The target is a type II toxin-antitoxin system RelE/ParE family toxin from Aeromonas.

Target sequence: MNQYYNVQLTDTAINSLAICQNYKAKQLGGDFVAAKAAIAALATSAQNDLASRPLSFPLCMTAVEYGMDNVRERISKDGYRTLFTLDEGTNTVYITLVLHQKQNIVQALYTHCIIR

Starting nanobody, numbered sequentially along the chain: QVQLVESGGGSVQAGGSLRLSCAASGRTLSRYSMAWFRQAPGKERENVAVITALFDIIYYAESVKGRFTISRDNAKNTVYLQMNSLKPEDTAVYYCAASKSRTLIGVYPSDYDYWGQGTQVTVSS

Modelled complex:
Amino acid sequence: MNQYYNVQLTDTAINSLAICQNYKAKQLGGDFVAAKAAIAALATSAQNDLASRPLSFPLCMTAVEYGMDNVRERISKDGYRTLFTLDEGTNTVYITLVLHQKQNIVQALYTHCIIR
Amino acid sequence: QVQLVESGGGSVQAGGSLRLSCAASGRTLSRYSMAWFRQAPGKERENVAVITALFDIIYYAESVKGRFTISRDNAKNTVYLQMNSLKPEDTAVYYCAASKSRTLIGVYPSDYDYWGQGTQVTVSS
């Protein structure tokens, strides 16, 4: 029953992870090494969960309100939201955006051209 | 185009150590996820270790965790595999692999685009 999915990052996701690293570094007093490690742990945990059980995560309701009913979200224990879509035809998960819950998700969706 | 050349293989007694090197040419490795795979006779090629392009995430197969260390030196365009506490079951051809794939941690051979020729590691009892 354990089907593994190929987990890929879009350009938007890569850019948003860099923003998350900078945000984390500011929270840690400018400690880039610790921030990089924290974001690496976040990404690793997300890949592990999404490679094995992507359908166990709910739809992103904000995306649904903007007409996108194929976007799901995983929220980490420390409040990072990973948005992703799933292509069942290729067994591929596309991580489209990563942001902290305190950030404005609607603004992030517009900024990264995910919604119009 | 990336060309990968492994070196550092050889024969060693059980409990010994070896350090494998993978030198790249053509392109800098800093933008590639790098991995070591191995293949024993009659077995399928299996992942040993990964160091990712994004955030230098490191992954090890359970059979080598705690004994092997992957690292990269971007200035020398080289990836290393330090193998300690070697066992006879570590005997295999070791391959270096590289990928521009957006897969975060690639553990399957199909996740990698470029391969070296392999270097033999033999661990005797």

All structures and binding outcomes here come from computation, not measurement.

## Step 1: p.Phe55Trp/p.Asp111Phe

The p.Phe55Trp/p.Asp111Phe variant is a weaker predicted binder than the starting design, our current lead. Binder Phe55, in CDR2, rests against target Leu17, Gln21, Ile39 and Ala40, while Asp111 in CDR3 has no lasting contact. The variant cannot be placed reliably on the target. Tryptophan may be too bulky here, but either mutation could be responsible.

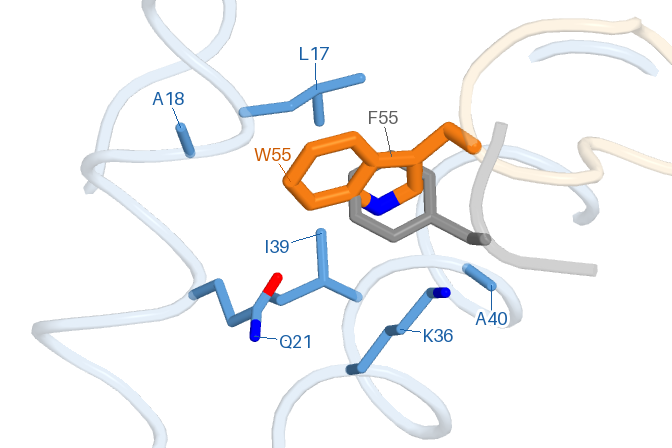
p.Phe55Trp near target Leu17, Gln21, Ile39 and Ala40, with the old side chain gray, the new one orange and target residues blue. In every panel, a dashed line is a polar contact in that particular model; the text counts only contacts that most of the models share.

## Step 2: p.Asp56Glu/p.Tyr108Met

When p.Asp56Glu/p.Tyr108Met is introduced, predicted binding holds about steady. In CDR2, glutamate keeps the negative charge of Asp56 and its salt bridge to target Lys36. In CDR3, Tyr108 only grazes target Tyr4, and methionine finds no regular partner. Little changes at the interface, and the lead stays.

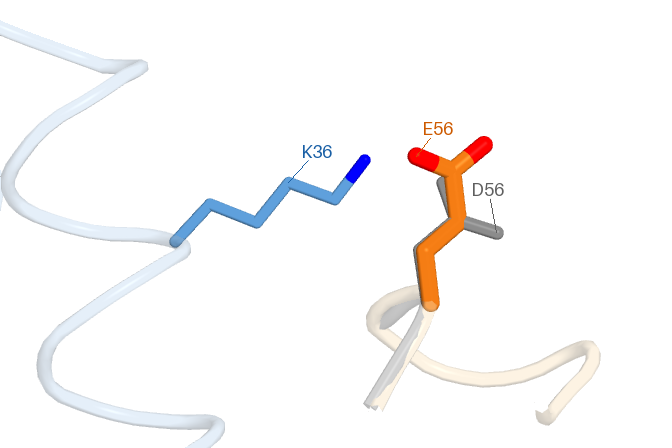
p.Asp56Glu beside target Lys36.

## Step 3: p.Leu54Ile

The p.Leu54Ile mutation leaves the modelled complex about as stable as before. Both isomers give this CDR2 position a hydrophobic contact with target Ile14, although neighboring binder Phe55 loses target Ala40. Moving the branch point seems to matter little, and we keep Leu54.

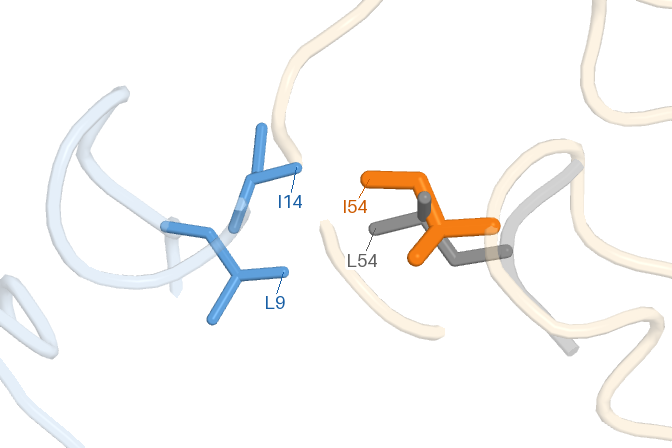
p.Leu54Ile with target Leu9 and Ile14.

## Step 4: p.Leu54Met/p.Ile57Asn

Once p.Leu54Met/p.Ile57Asn is introduced, the predicted interaction weakens sharply. In the lead, these CDR2 residues cover target Ile14 and Ala40, respectively; the variant has no dependable binding geometry. A polar amide is a poor partner for alanine's methyl group, which could explain the loss, though the flexible methionine may contribute.

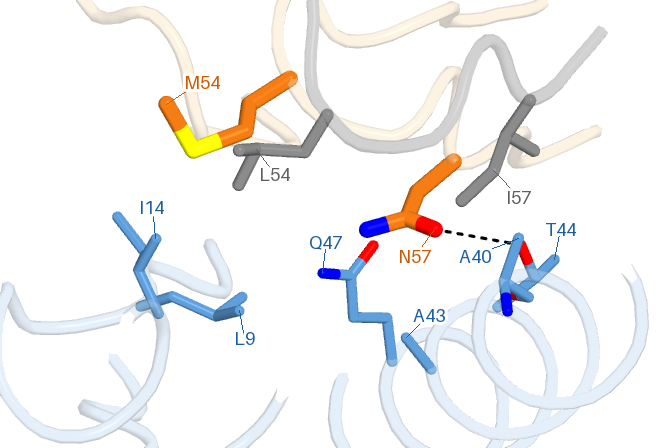
p.Leu54Met/p.Ile57Asn with target Ile14, Ala40 and their neighbors.

## Step 5: p.Arg102Tyr/p.Leu104Gln

Predicted binding by p.Arg102Tyr/p.Leu104Gln trails the current lead by a wide margin. Binder Arg102, in CDR3, forms a salt bridge with target Asp11, lies against Gln8 and hydrogen-bonds to the Leu9 backbone. Binder Leu104 meets target Ala43 and Gln47. The variant's position is unresolved, so we can only suspect the lost charge, the lost hydrophobic side chain, or both.

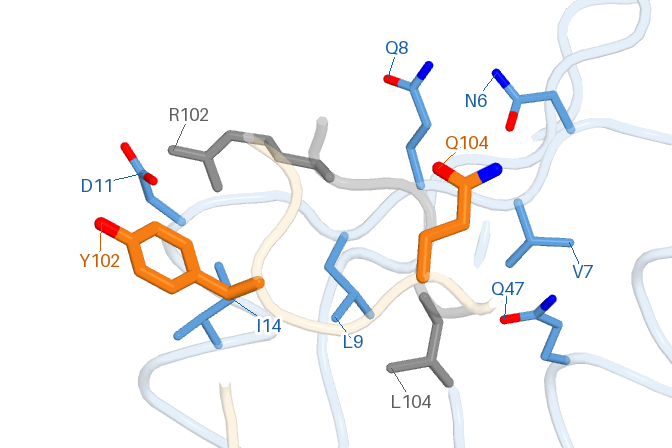
p.Arg102Tyr/p.Leu104Gln laid onto the earlier design's pose, near target Gln8, Leu9, Asp11 and Gln47.

## Step 6: p.Leu54Phe/p.Ile57Leu

The p.Leu54Phe/p.Ile57Leu variant is expected to bind more weakly than the current lead. Both replacements are hydrophobic, like the residues that contact target Ile14 and Ala40, yet no trustworthy arrangement of the complex emerges. Shape may matter as well as hydrophobicity, but we cannot tell at which position.

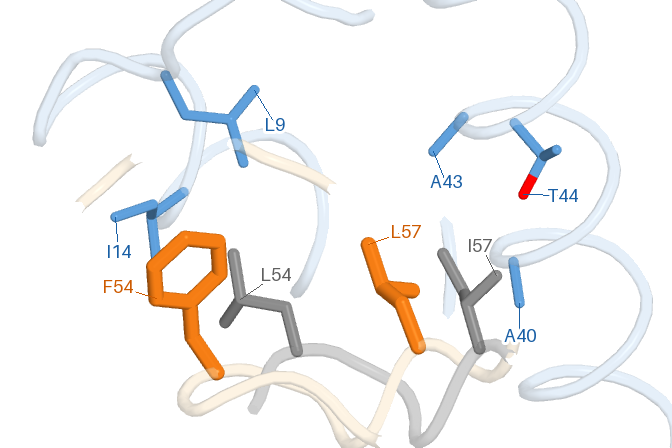
p.Leu54Phe/p.Ile57Leu with target Ile14, Ala40 and Ala43.

## Step 7: p.Arg102Trp/p.Leu104Thr

With p.Arg102Trp/p.Leu104Thr, predicted binding declines. Tryptophan cannot replace arginine's salt bridge to target Asp11, and threonine offers less nonpolar surface than leucine to target Ala43 and Gln47. These are chemical inferences, since the variant's placement is uncertain.

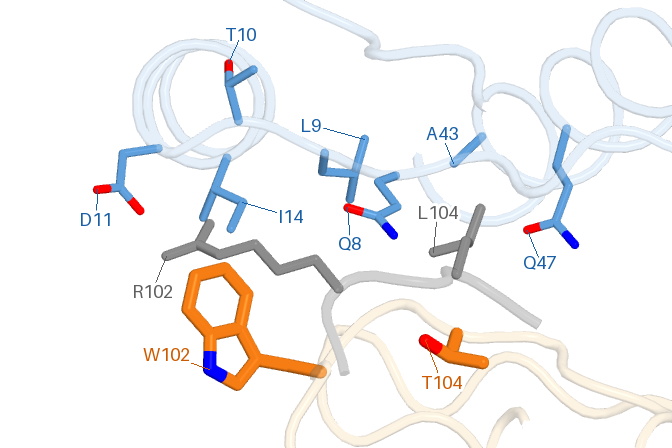
p.Arg102Trp/p.Leu104Thr overlaid on the earlier design's pose, near target Leu9, Asp11, Ala43 and Gln47.

## Step 8: p.Ile57Phe/p.Ile105Leu

The p.Ile57Phe/p.Ile105Leu pair greatly destabilizes the modelled complex. Binder Ile57 sits on target Ala40. Binder Ile105, in CDR3, contacts target Thr44 and Gln47, and its backbone hydrogen-bonds to Gln47. The variant yields no reliable pose. Beta-branched side chains may fit this target helix better, although neither position is tested alone.

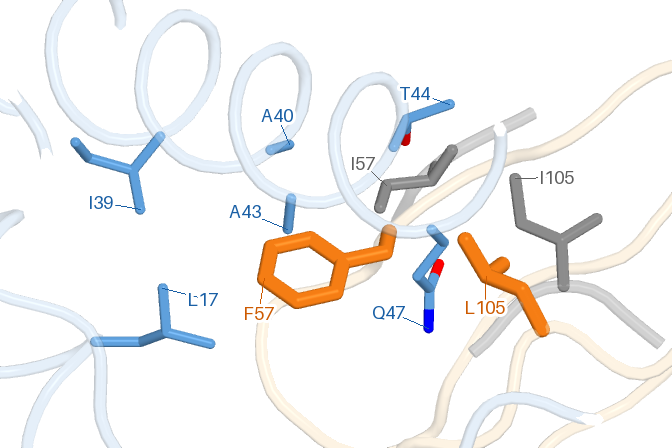
p.Ile57Phe/p.Ile105Leu facing target Ala40, Ala43, Thr44 and Gln47.

## Step 9: p.Leu54Tyr

Once p.Leu54Tyr is introduced, the predicted interaction strengthens. Tyrosine still lies on target Ile14, but other contacts shift. Binder Phe55 leaves target Gln21, Ile39 and Ala40 for Ile14 and Ala18, and binder Leu104 gains target Val7.

The broad ring may reseat the binder favorably. Phenylalanine in step 6 came with a second mutation, so it cannot tell us whether the hydroxyl matters. The Tyr54 variant becomes the lead.

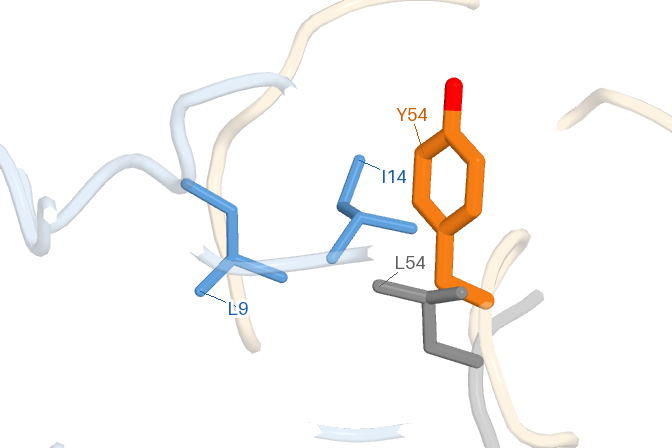
p.Leu54Tyr next to target Leu9 and Ile14.

## Step 10: p.Thr103Gly/p.Leu104Ile

Predicted binding by p.Thr103Gly/p.Leu104Ile falls far short of the current lead. Binder Thr103 hydrogen-bonds to target Asn6. Binder Leu104 nestles among target Val7, Leu9, Ala43 and Gln47 and pairs backbones with Val7. Glycine could loosen CDR3, and isoleucine could fit that pocket poorly, but the variant is modelled too uncertainly to show either effect.

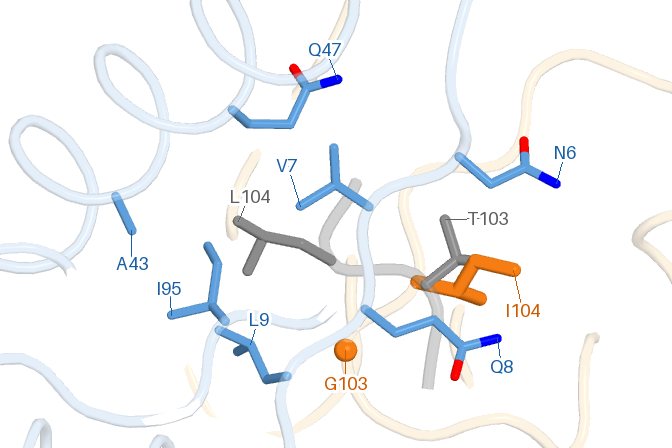
p.Thr103Gly/p.Leu104Ile with target Asn6, Val7, Leu9, Ala43 and Gln47.

## Step 11: p.Arg102Tyr/p.Tyr108Leu

The p.Arg102Tyr/p.Tyr108Leu variant is a much weaker predicted binder than the current lead. Tyr102 keeps the backbone pairing with target Leu9, contacts Leu9 and Ile14, and hydrogen-bonds to Asp11. However, the salt bridge, the Gln8 contact and arginine's additional bond to the Leu9 backbone disappear. Binder Leu108 picks up target Tyr4, while binder Phe55 loses target Ile14.

A neutral hydrogen bond may be a poor substitute for the charge pair. That fits steps 5 and 7, though Arg102 is never changed alone.

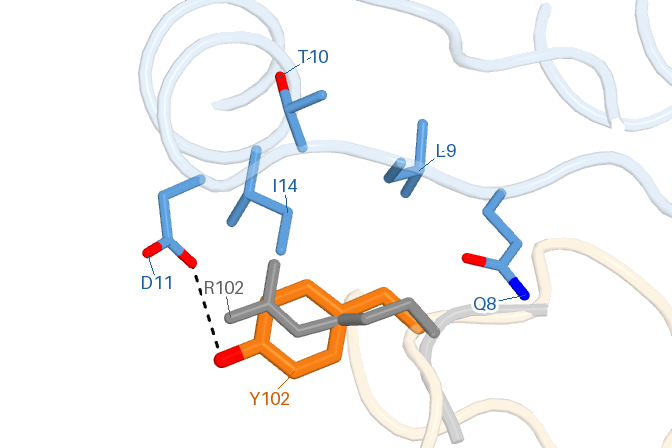
p.Arg102Tyr with target Gln8, Leu9, Asp11 and Ile14.

## Step 12: p.Thr103Ile/p.Tyr108Arg

When p.Thr103Ile/p.Tyr108Arg is introduced, predicted binding improves. Ile103 trades threonine's hydrogen bond to target Asn6 for packing against it. Arg108 reaches target Tyr4, where the binder's tyrosine had no consistent contact. Binder Arg102 loses target Gln8 and its additional bond to the Leu9 backbone.

The new packing may outweigh these losses, but we cannot divide the credit. Both mutations enter the lead.

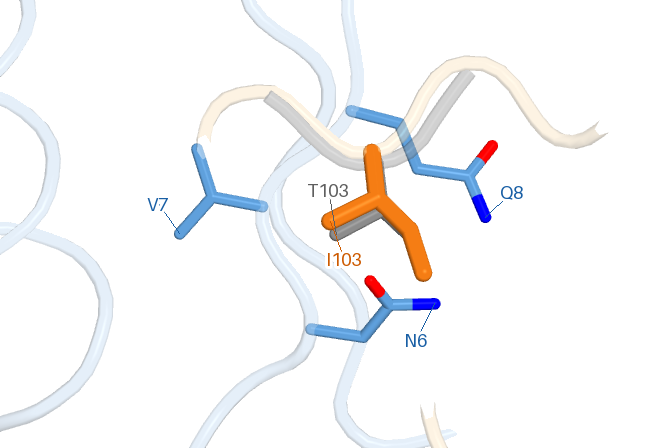
p.Thr103Ile along target Asn6, Val7 and Gln8.

## Step 13: p.Tyr54Leu/p.Ile103Thr

The p.Tyr54Leu/p.Ile103Thr reversion strongly destabilizes the predicted complex. Leu54 still meets target Ile14, but Thr103 merely brushes target Val7, Gln8 and Gln47. Binder Phe55 loses target Ile14 and Ala18, and binder Leu104 loses target Val7, undoing the gains of step 9. Binder Tyr59 and Val107 now touch target Met1, without making up the difference. Arg108 alone evidently cannot sustain the lead's advantage.

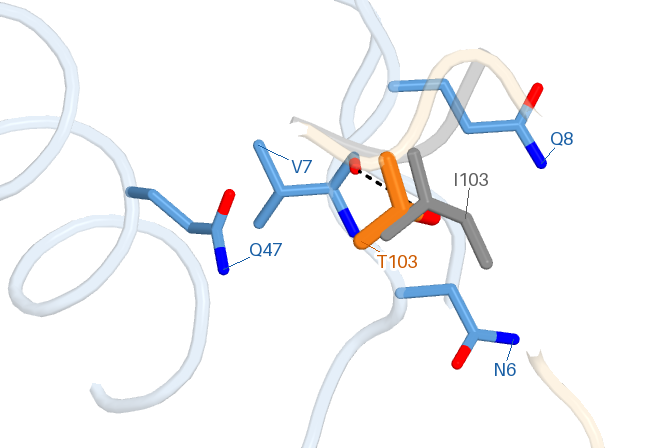
p.Ile103Thr near target Asn6, Val7, Gln8 and Gln47.

## Step 14: p.Phe55Ile/p.Ile58Thr

Once p.Phe55Ile/p.Ile58Thr is introduced, the modelled interaction grows stronger. Phe55 contacts target Ile14, Leu17 and Ala18, whereas Ile55 keeps only Leu17. At CDR2 position 58, previously without a stable contact, threonine just reaches target Ala40. In CDR3, binder Ser101 gains packing against target Gln8.

The local contacts do not explain the gain, though a smaller residue at 55 might let the binder settle closer. Both mutations are carried forward.

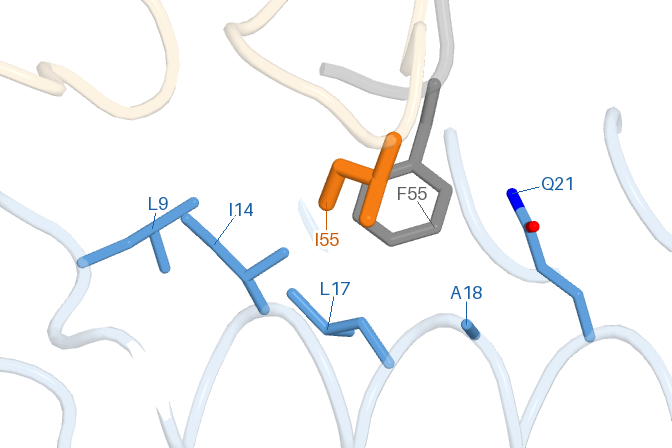
p.Phe55Ile with target Ile14, Leu17 and Ala18.

## Step 15: p.Ser101Phe/p.Leu104Lys

Predicted binding by p.Ser101Phe/p.Leu104Lys lags far behind the current lead. Phenylalanine lacks the hydroxyl of binder Ser101, which hydrogen-bonds to target Gln8. Lysine brings a charge to the largely nonpolar pocket formed by target Val7, Leu9 and Ala43. Either could be costly, and no convincing pose is found.

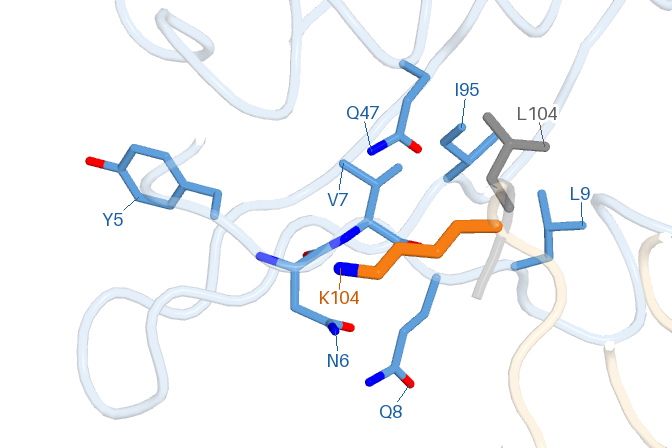
p.Leu104Lys placed on the earlier design's pose, near target Val7, Leu9 and Gln47.

## Step 16: p.Ile103Ser

The p.Ile103Ser variant is predicted to bind far more weakly than the current lead. In the lead, Ile103 only skims target Asn6, Val7 and Gln8. Serine skims Val7 alone, and binder Ser101 loses its packing against target Gln8.

Such light contacts hardly explain so large a drop. Isoleucine may help hold CDR3 extended beside the target strand, an idea consistent with the glycine and threonine variants.

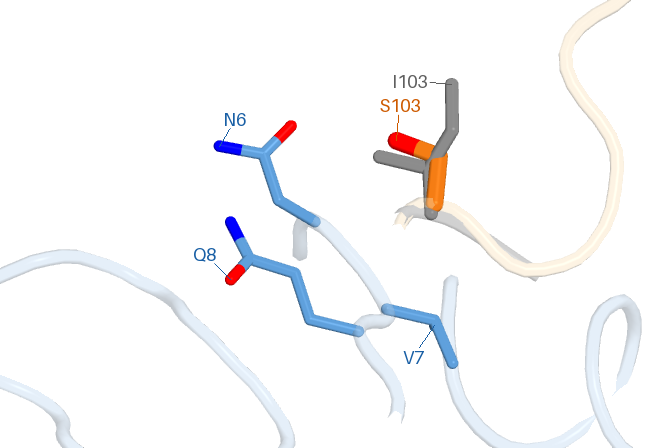
p.Ile103Ser beside target Asn6, Val7 and Gln8.

## Step 17: p.Leu104Val

With p.Leu104Val, predicted binding declines steeply. Valine retains the backbone bond to target Val7 and still touches Val7, Leu9, Ala43 and Gln47, while binder Ser101 again loses its packing against target Gln8. The shorter side chain probably fills the pocket less completely: having the same partners does not guarantee the same fit.

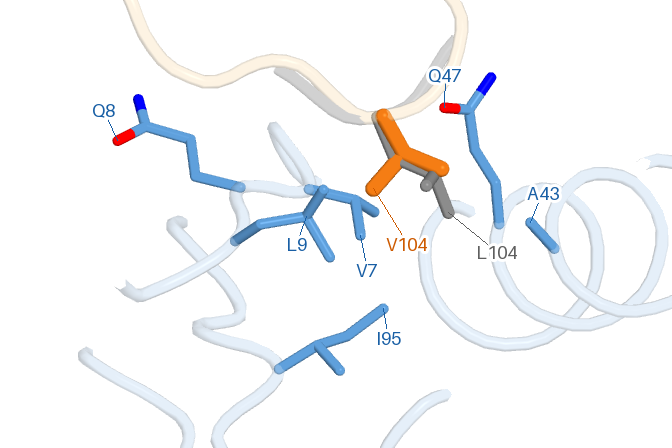
p.Leu104Val among target Val7, Leu9, Ala43 and Gln47.

## The resulting design and its lessons

The best design is the lead from step 14, carrying p.Leu54Tyr/p.Phe55Ile/p.Ile58Thr/p.Thr103Ile/p.Tyr108Arg. It is predicted to bind far better than the starting nanobody, with a confidently modelled interface.

Final sequence: QVQLVESGGGSVQAGGSLRLSCAASGRTLSRYSMAWFRQAPGKERENVAVITAYIDITYYAESVKGRFTISRDNAKNTVYLQMNSLKPEDTAVYYCAASKSRILIGVRPSDYDYWGQGTQVTVSS

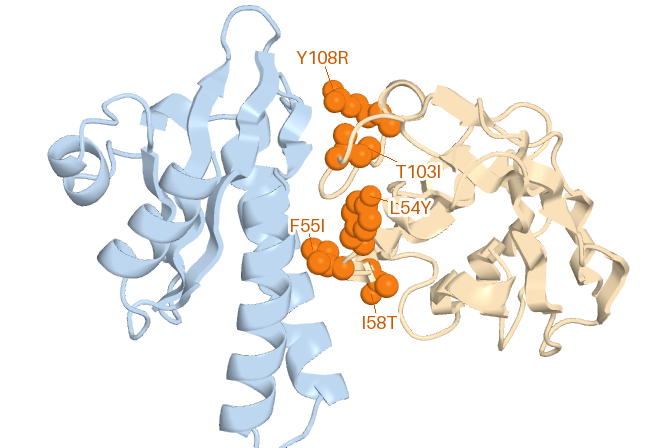
The final complex, with the target pale blue, the binder pale orange and side chains that differ from the start as orange spheres.

The predictions favor a CDR3 that runs along the target's strand, pairing the backbones of binder Arg102 and Leu104 with target Leu9 and Val7. They favor a small hydrogen-bonding residue at 101 for target Gln8, a positive charge at 102 for target Asp11, isoleucine at 103, and leucine at 104 to fill the pocket between strand and helix. Binder Ile105 covers target Thr44 and Gln47, while Arg108 hydrogen-bonds to the backbone of target Gln3.

In CDR2, the predictions favor nonpolar surfaces against the target's helices: Tyr54 on target Ile14, Ile55 on target Leu17, Ile57 on target Leu17, Ala40 and Ala43, and Tyr59 on target Thr44.

The clearest changes to avoid, each tested alone, are serine at 103 and valine at 104. Evidence from paired mutations also argues against aromatics at 101 or 102, tryptophan at 55, polar or charged residues at 104, and replacing Ile57 or Ile105.